User: How can a nanobody grip a site on the bacterial flagellar secretion chaperone FliS that is largely greasy helix surface, with charged side chains scattered around it? These are the starting sequences.

Target: MMNNPYLEIMVANANPVRLVIMLYEKAINCLENALEIGDTEDFDMQRSKYEEMGRALEIISVLDAILDMEKGGEIAKNLREIYRSLTDELTYQMLKEDKERLEKVVKILKNLKSAWEEVERIHYGKAQKVAPGV

Nanobody: QVQLVETGGGLVQPGGSLKLSCAASGSISSINAVGWYRQAPGKQRELVATMILGRFILSEDSVKGRFTISRDNAKNTVYLQMNSLKPEDTAVYYCNANNLMNYPPNYWGQGTQVTVSS

The two are predicted to dock like this:
Amino acid sequence: MMNNPYLEIMVANANPVRLVIMLYEKAINCLENALEIGDTEDFDMQRSKYEEMGRALEIISVLDAILDMEKGGEIAKNLREIYRSLTDELTYQMLKEDKERLEKVVKILKNLKSAWEEVERIHYGKAQKVAPGV
Amino acid sequence: QVQLVETGGGLVQPGGSLKLSCAASGSISSINAVGWYRQAPGKQRELVATMILGRFILSEDSVKGRFTISRDNAKNTVYLQMNSLKPEDTAVYYCNANNLMNYPPNYWGQGTQVTVSS
Repeated sequence: MMNNPYLEIMVANANPVRLVIMLYEKAINCLENALEIGDTEDFDMQRSKYEEMGRALEIISVLDAILDMEKGGEIAKNLREIYRSLTDELTYQMLKEDKERLEKVVKILKNLKSAWEEVERIHYGKAQKVAPGV
Repeated sequence: QVQLVETGGGLVQPGGSLKLSCAASGSISSINAVGWYRQAPGKQRELVATMILGRFILSEDSVKGRFTISRDNAKNTVYLQMNSLKPEDTAVYYCNANNLMNYPPNYWGQGTQVTVSS
């Protein structure tokens, strides 16, 4: 008879939205690192900056690839359009740097992350952070 | 319907190695993220490492360089090679297969205990 209610809650706490939020966090961190490096004549610093931007590009491509276009409807379509616009912008940033435009990319990602955090709160709210049992 | 079964846990000394296996009852190649979480006593479950789209690895900083995730699609199995184990790695390790933005599916195994102590 005895169900372990902490195990049931623990299983539910590893929500799928959390991984998406972590992908956004890593992409934002990469772009913020690139912004912190900034405009430089140091070849090693310039390489590091483009490596950070390349990592963010890879993460955005993963976010695009995991969209469910069949079940996601208009939201998935809109997200794909946004992701591809961000990818295009970051590709241009590797050719022609523009701090203000890169800051806008970071802001867009932060706004999207906040929207996913709201989804997480609604679907996985505080009732799902009970300590583990087994 | 996919069932996940973890094996390979046990007791190991600090500095030792273990290899965890997660065998799936069906194909996991179309599931966006397949990987490992762990939960230590009194702590929340945390990501250890997951492989997204069969190629992109997202892992906890504390295990980078020590733990390696891999998969064998023909066997529907995901592995976690754990090297240089520390007492703080003591936890129940869970396999997870998760389509991320497309809820569901979200499959969990029952977990396997890893204990690192002298």

Model: It has to cover nonpolar surface closely while leaving the charges either paired or in water. The structures and outcomes described here are computed, not measured, and real binding may differ. Numbering runs sequentially along each chain, with no antibody scheme. Each variant is compared with its parent, the best design up to that point.

User: If we introduce N102W in the binder's CDR3, should we expect an improvement?

Model: No, expect a decline. Binder N102 rests against target D68, whereas the tryptophan variant has no reliable modelled pose. A bulky ring may be hard to accommodate beside that acidic loop residue.

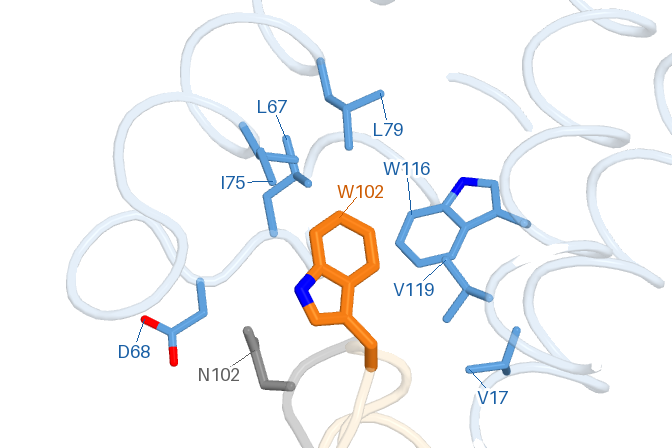
N102W laid onto the parent's pose near target L67, D68 and W116, with the old side chain gray, the new one orange and target residues blue. Dashes in these pictures mark polar contacts in a single prediction; the text counts only contacts that most of the models share.

User: Rate R55L in CDR2: helps, hurts or neutral?

Model: It hurts predicted binding badly. Binder R55 only grazes target E58, S61 and V62, yet with leucine the nanobody cannot be placed with confidence. Such light contacts do not explain the loss, though arginine's positive charge near E58 might contribute.

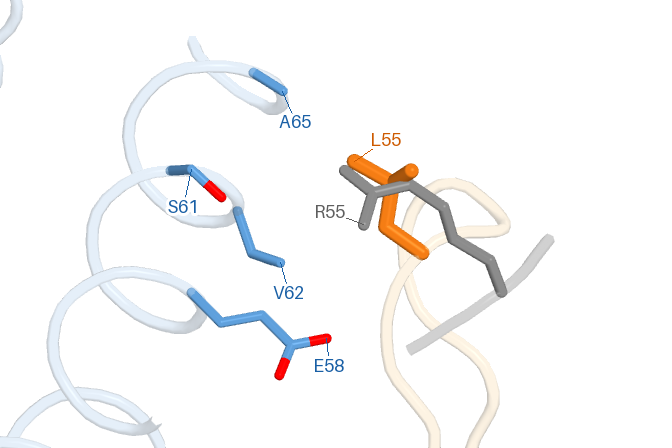
R55L laid onto the parent's pose, with target E58, S61, V62 and A65.

User: After R55G at the same position, does binding go down?

Model: Yes, the prediction drops steeply, again without a dependable pose. Glycine removes the side chain that brushes target E58, S61 and V62. Since leucine and glycine fare alike, the likely cause is losing something arginine supplies, perhaps charge or support for the loop.

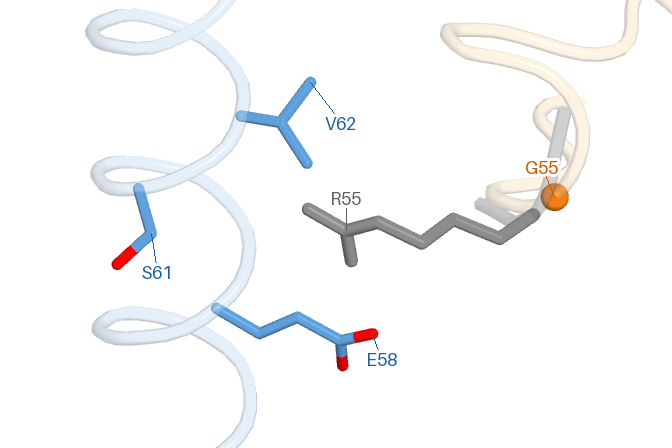
R55G with target E58, S61 and V62.

User: Which direction does binding move with M101I in CDR3?

Model: Sharply downward, in the prediction. Binder M101 nestles among target V20, I66, L67 and W116, and isoleucine leaves the placement uncertain. Both are hydrophobic, so shape is the probable issue: methionine is long and flexible, while isoleucine branches next to the backbone.

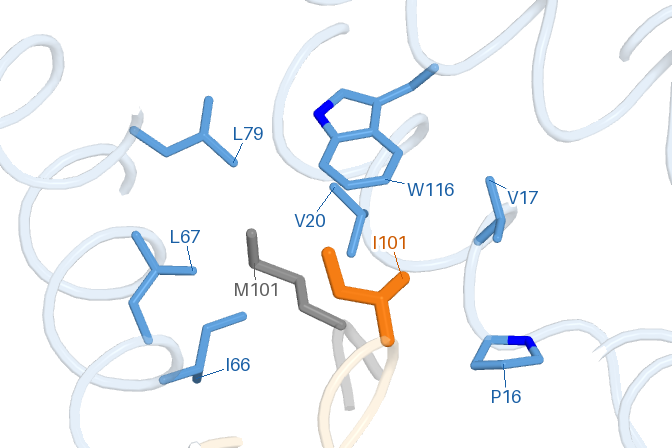
M101I with target residues including V20, I66, L67 and W116.

User: With N102V, would the complex be more or less stable?

Model: About equally stable, as computed, so the parent stays. Valine makes no lasting target contact in place of asparagine's touch on target D68. That contact seems dispensable, which suggests tryptophan's trouble here comes from its size.

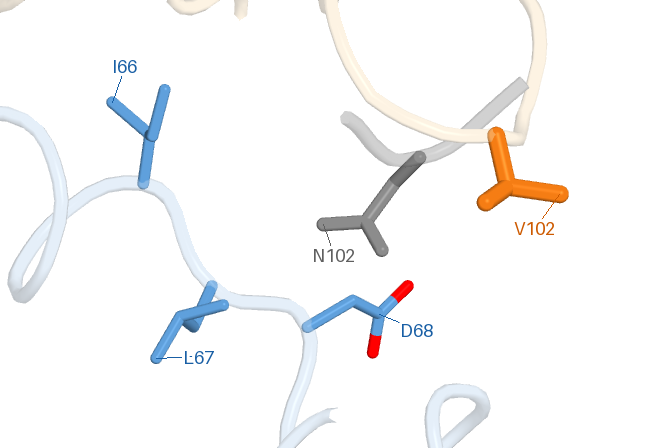
N102V with target I66, L67 and D68.

User: If we introduce Y103F and P104D together in CDR3, should the binder improve?

Model: Yes, improvement is expected, and this variant becomes the parent. Neither original residue holds a steady target contact. Now the pose shifts, binder F103 lies against target V17, and binder N102 leaves target D68, while binder D104 stays off the target.

Dropping tyrosine's hydroxyl may suit the ring to a nonpolar neighbour, and replacing proline may let the loop rearrange. The changes come together, so neither can take the credit alone.

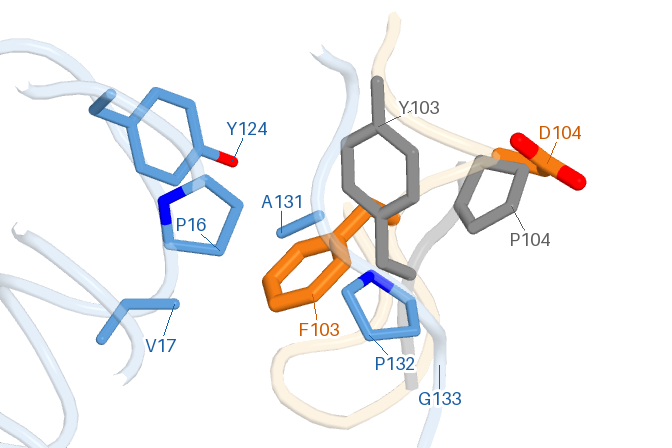
Y103F and P104D with target residues including P16, V17 and Y124.

User: Does I52L in CDR2 help, hurt or make no difference?

Model: It hurts, by a wide predicted margin. Binder I52 sits against target L23, but the leucine variant has no trustworthy pose. The two side chains are isomers, so the position of the branch apparently matters, either for meeting L23 or for shaping CDR2.

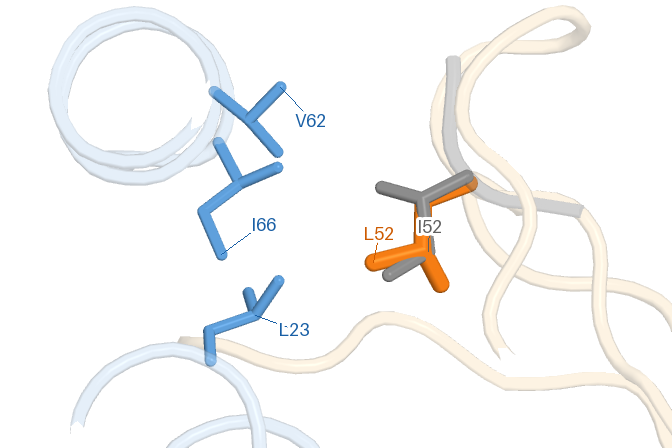
I52L with target L23, V62 and I66.

User: And after M101V, is binding going down?

Model: Yes, it is predicted to fall a long way. In this parent, binder M101 touches target I66, L67 and W116, and valine yields no convincing pose. Like isoleucine, it is branched and has less reach, supporting the idea that this hollow needs a long, pliable chain.

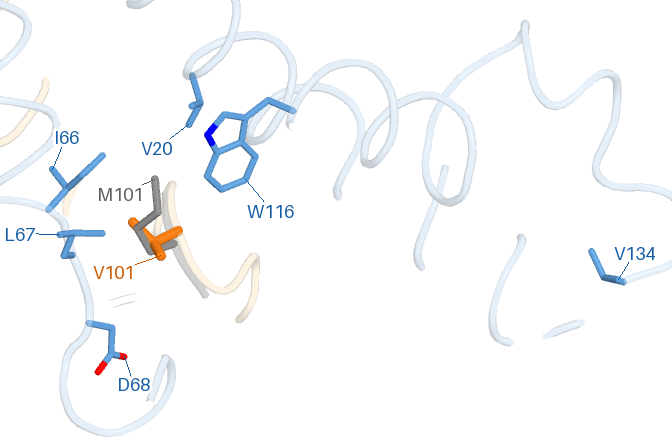
M101V with target residues including V20, I66, L67 and W116.

User: Which way does binding move with F56T in CDR2 plus M101P?

Model: Far downward, according to the prediction. Binder F56 spans target L23, K26, E58, I59 and V62, while binder M101 meets target I66, L67 and W116. With both replaced, no pose is credible. Threonine offers much less nonpolar surface, and proline shortens the side chain and constrains the backbone, so either or both could be responsible.

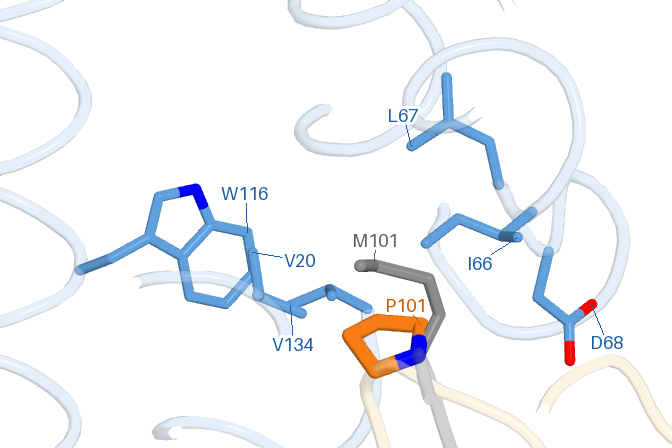
M101P laid onto the parent's pose, with target residues including I66, L67 and W116.

User: Would N98A in CDR3 make the complex more or less stable?

Model: More stable, as modelled, and the change carries forward. Asparagine and alanine both just skim target P16. The difference appears elsewhere, as binder I52 gains a contact with target V62. Removing a polar amide beside nonpolar surface may let the nanobody settle more closely, though that link is indirect.

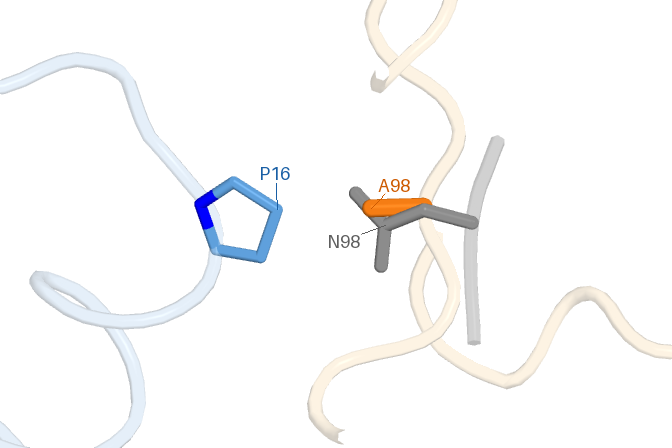
N98A with target P16.

User: If we then introduce A98G and D104F, should we expect a better binder?

Model: No, expect a large decline. Binder G98 loses alanine's faint touch on target P16, and binder F104, like the aspartate, finds no steady partner. Binder I52 also lets go of target V62. Glycine may loosen the loop, or the phenylalanine may be left exposed to water, but this variant cannot separate the two.

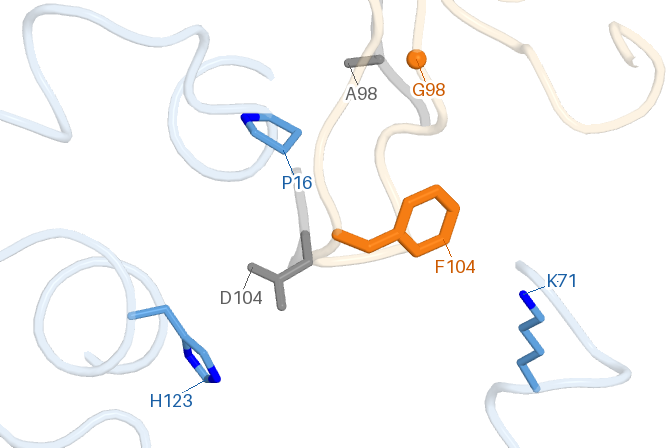
A98G and D104F with target P16, K71 and H123.

User: How would you rate L100Y in CDR3?

Model: It hurts heavily in the prediction. Binder L100 fits among target P16, L19 and I66, whereas tyrosine leaves the docking unresolved. A broad ring with a polar tip is probably too much for that nonpolar space.

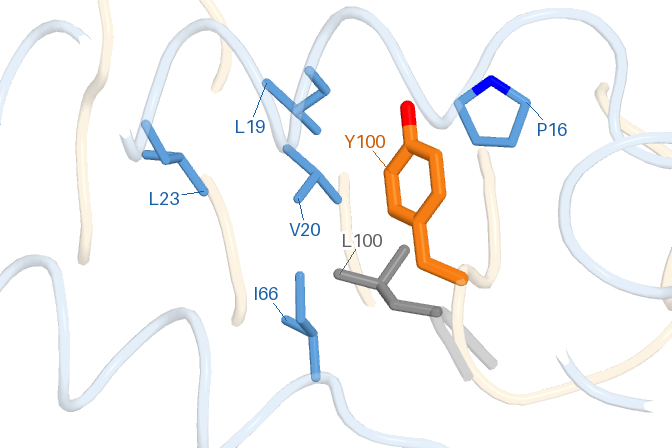
L100Y with target P16, L19, V20, L23 and I66.

User: Does binding go down after F56W?

Model: Yes, predicted binding goes down sharply. Binder F56 covers target L23, E58, I59 and V62. Tryptophan keeps E58 and V62 and adds a hydrogen bond to E58, while binder N102 forms another to target D68. However, the contacts with L23 and I59 disappear.

The new bonds apparently cannot repay that lost packing. Surface polar groups already bond to water, so pairing them often gains little.

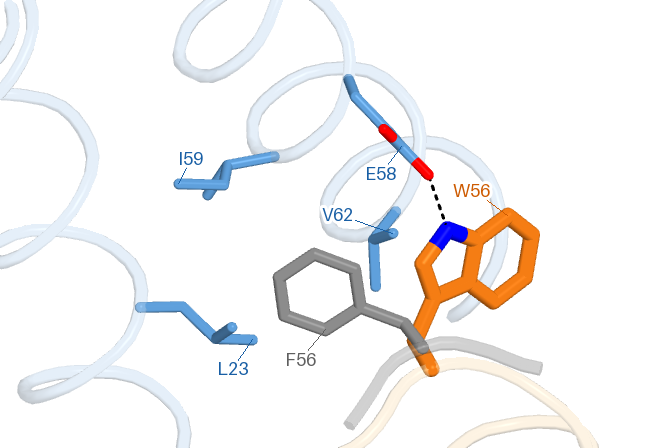
F56W with target L23, E58, I59 and V62.

User: Where does binding move with F56Q?

Model: Steeply downward, as computed, with no settled pose. Glutamine could in principle hydrogen-bond to target E58, but it lacks the flat nonpolar face that phenylalanine presents to target L23, I59 and V62. Together with tryptophan, this suggests the position needs both nonpolar character and the right size.

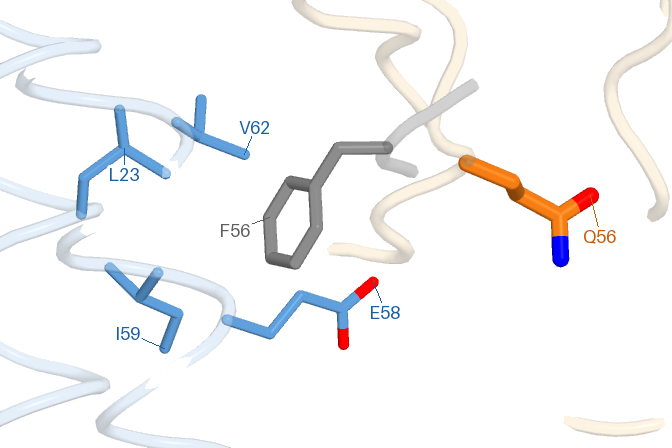
F56Q laid onto the parent's pose, with target L23, E58, I59 and V62.

User: With L100V, is the complex more or less stable?

Model: Less stable in the model, though the drop is smaller than with tyrosine. Valine keeps leucine's contacts with target L19 and I66 but loses P16, and binder I52 slips off target V62. One carbon shorter, it seems to underfill the space that tyrosine would crowd.

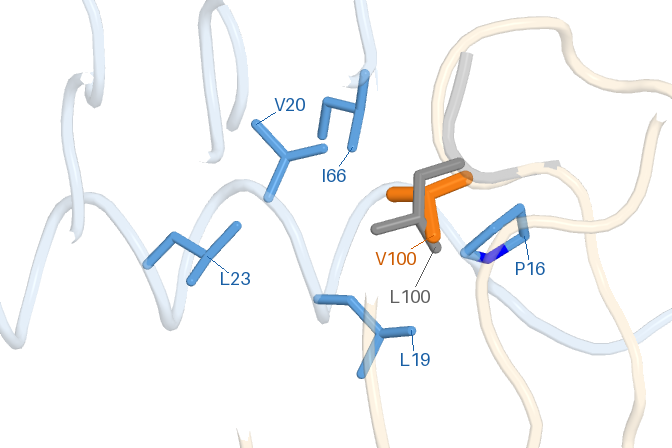
L100V with target P16, L19, V20, L23 and I66.

User: If we introduce P105L in CDR3, should we expect improvement?

Model: Yes, improvement is expected, and this variant becomes the parent. Neither proline nor leucine touches the target steadily, so contacts do not account for the gain. Freeing the backbone from proline's ring might help CDR3 adopt a better shape.

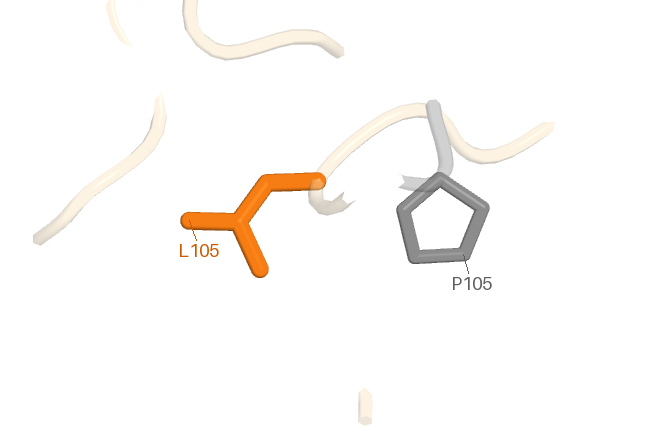
P105L, with the old binder laid onto the new pose and no target residue close enough to be drawn.

User: Rate I52P together with L100I: helps, hurts or neutral?

Model: The pair hurts predicted binding severely, and no reliable pose remains. In the parent, binder I52 touches target L23 and V62, and binder L100 touches target P16, L19 and I66. Proline may distort CDR2, and isoleucine's branch may fit poorly where leucine sits. Their shares of the loss are unknown.

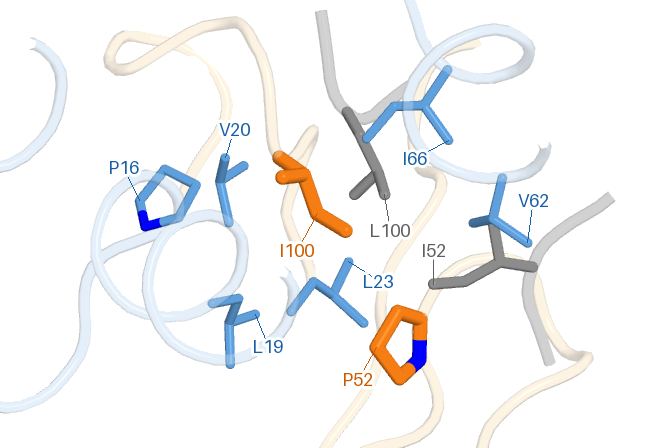
I52P and L100I with target P16, L19, V20, L23, V62 and I66.

User: Which design comes out best overall?

Model: The one carrying N98A, Y103F, P104D and P105L, all in CDR3. It is predicted to bind far better than the starting nanobody, with a confidently modelled interface.

Final sequence: QVQLVETGGGLVQPGGSLKLSCAASGSISSINAVGWYRQAPGKQRELVATMILGRFILSEDSVKGRFTISRDNAKNTVYLQMNSLKPEDTAVYYCNAANLMNFDLNYWGQGTQVTVSS

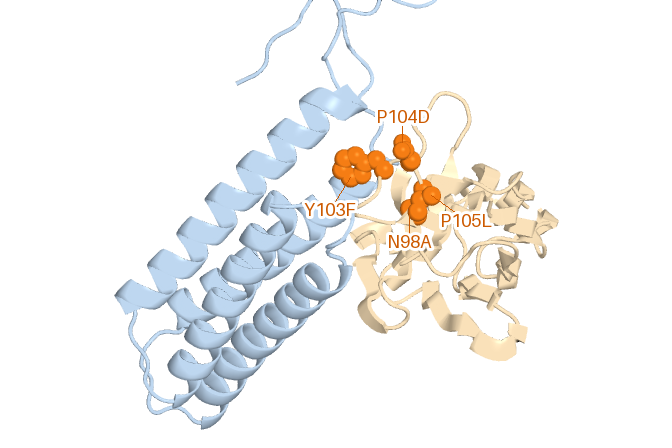
The final complex, with the target pale blue, the binder pale orange and side chains that differ from the start as orange spheres.

User: What does this target want from a binder?

Model: The predictions favor closely fitted nonpolar side chains. In the binder's CDR2, that means isoleucine at 52 against target L23 and V62, and phenylalanine at 56 across target L23, E58, I59 and V62. Arginine at 55 is worth keeping despite its light contacts.

In CDR3, they favor leucine at 100 among target P16, L19 and I66, and methionine at 101 reaching target V20, I66, L67 and W116. Binder F103, introduced alongside D104, ends up against target V17, V119 and H123. Alanine is preferred to asparagine at 98, and leucine to proline at 105, probably for indirect reasons. Binder L53 and framework residues Y37, R45, L47, L58 and W108 also touch the target, but their preferences are untested.

The predictions argue against shorter branched residues at 101, moving the branch at 52, and bulky rings at 100 or 102. They also discourage shrinking L100 or trading the packing of F56 for hydrogen bonds. Even a replacement that is just as greasy can cost much of the predicted binding when its shape differs.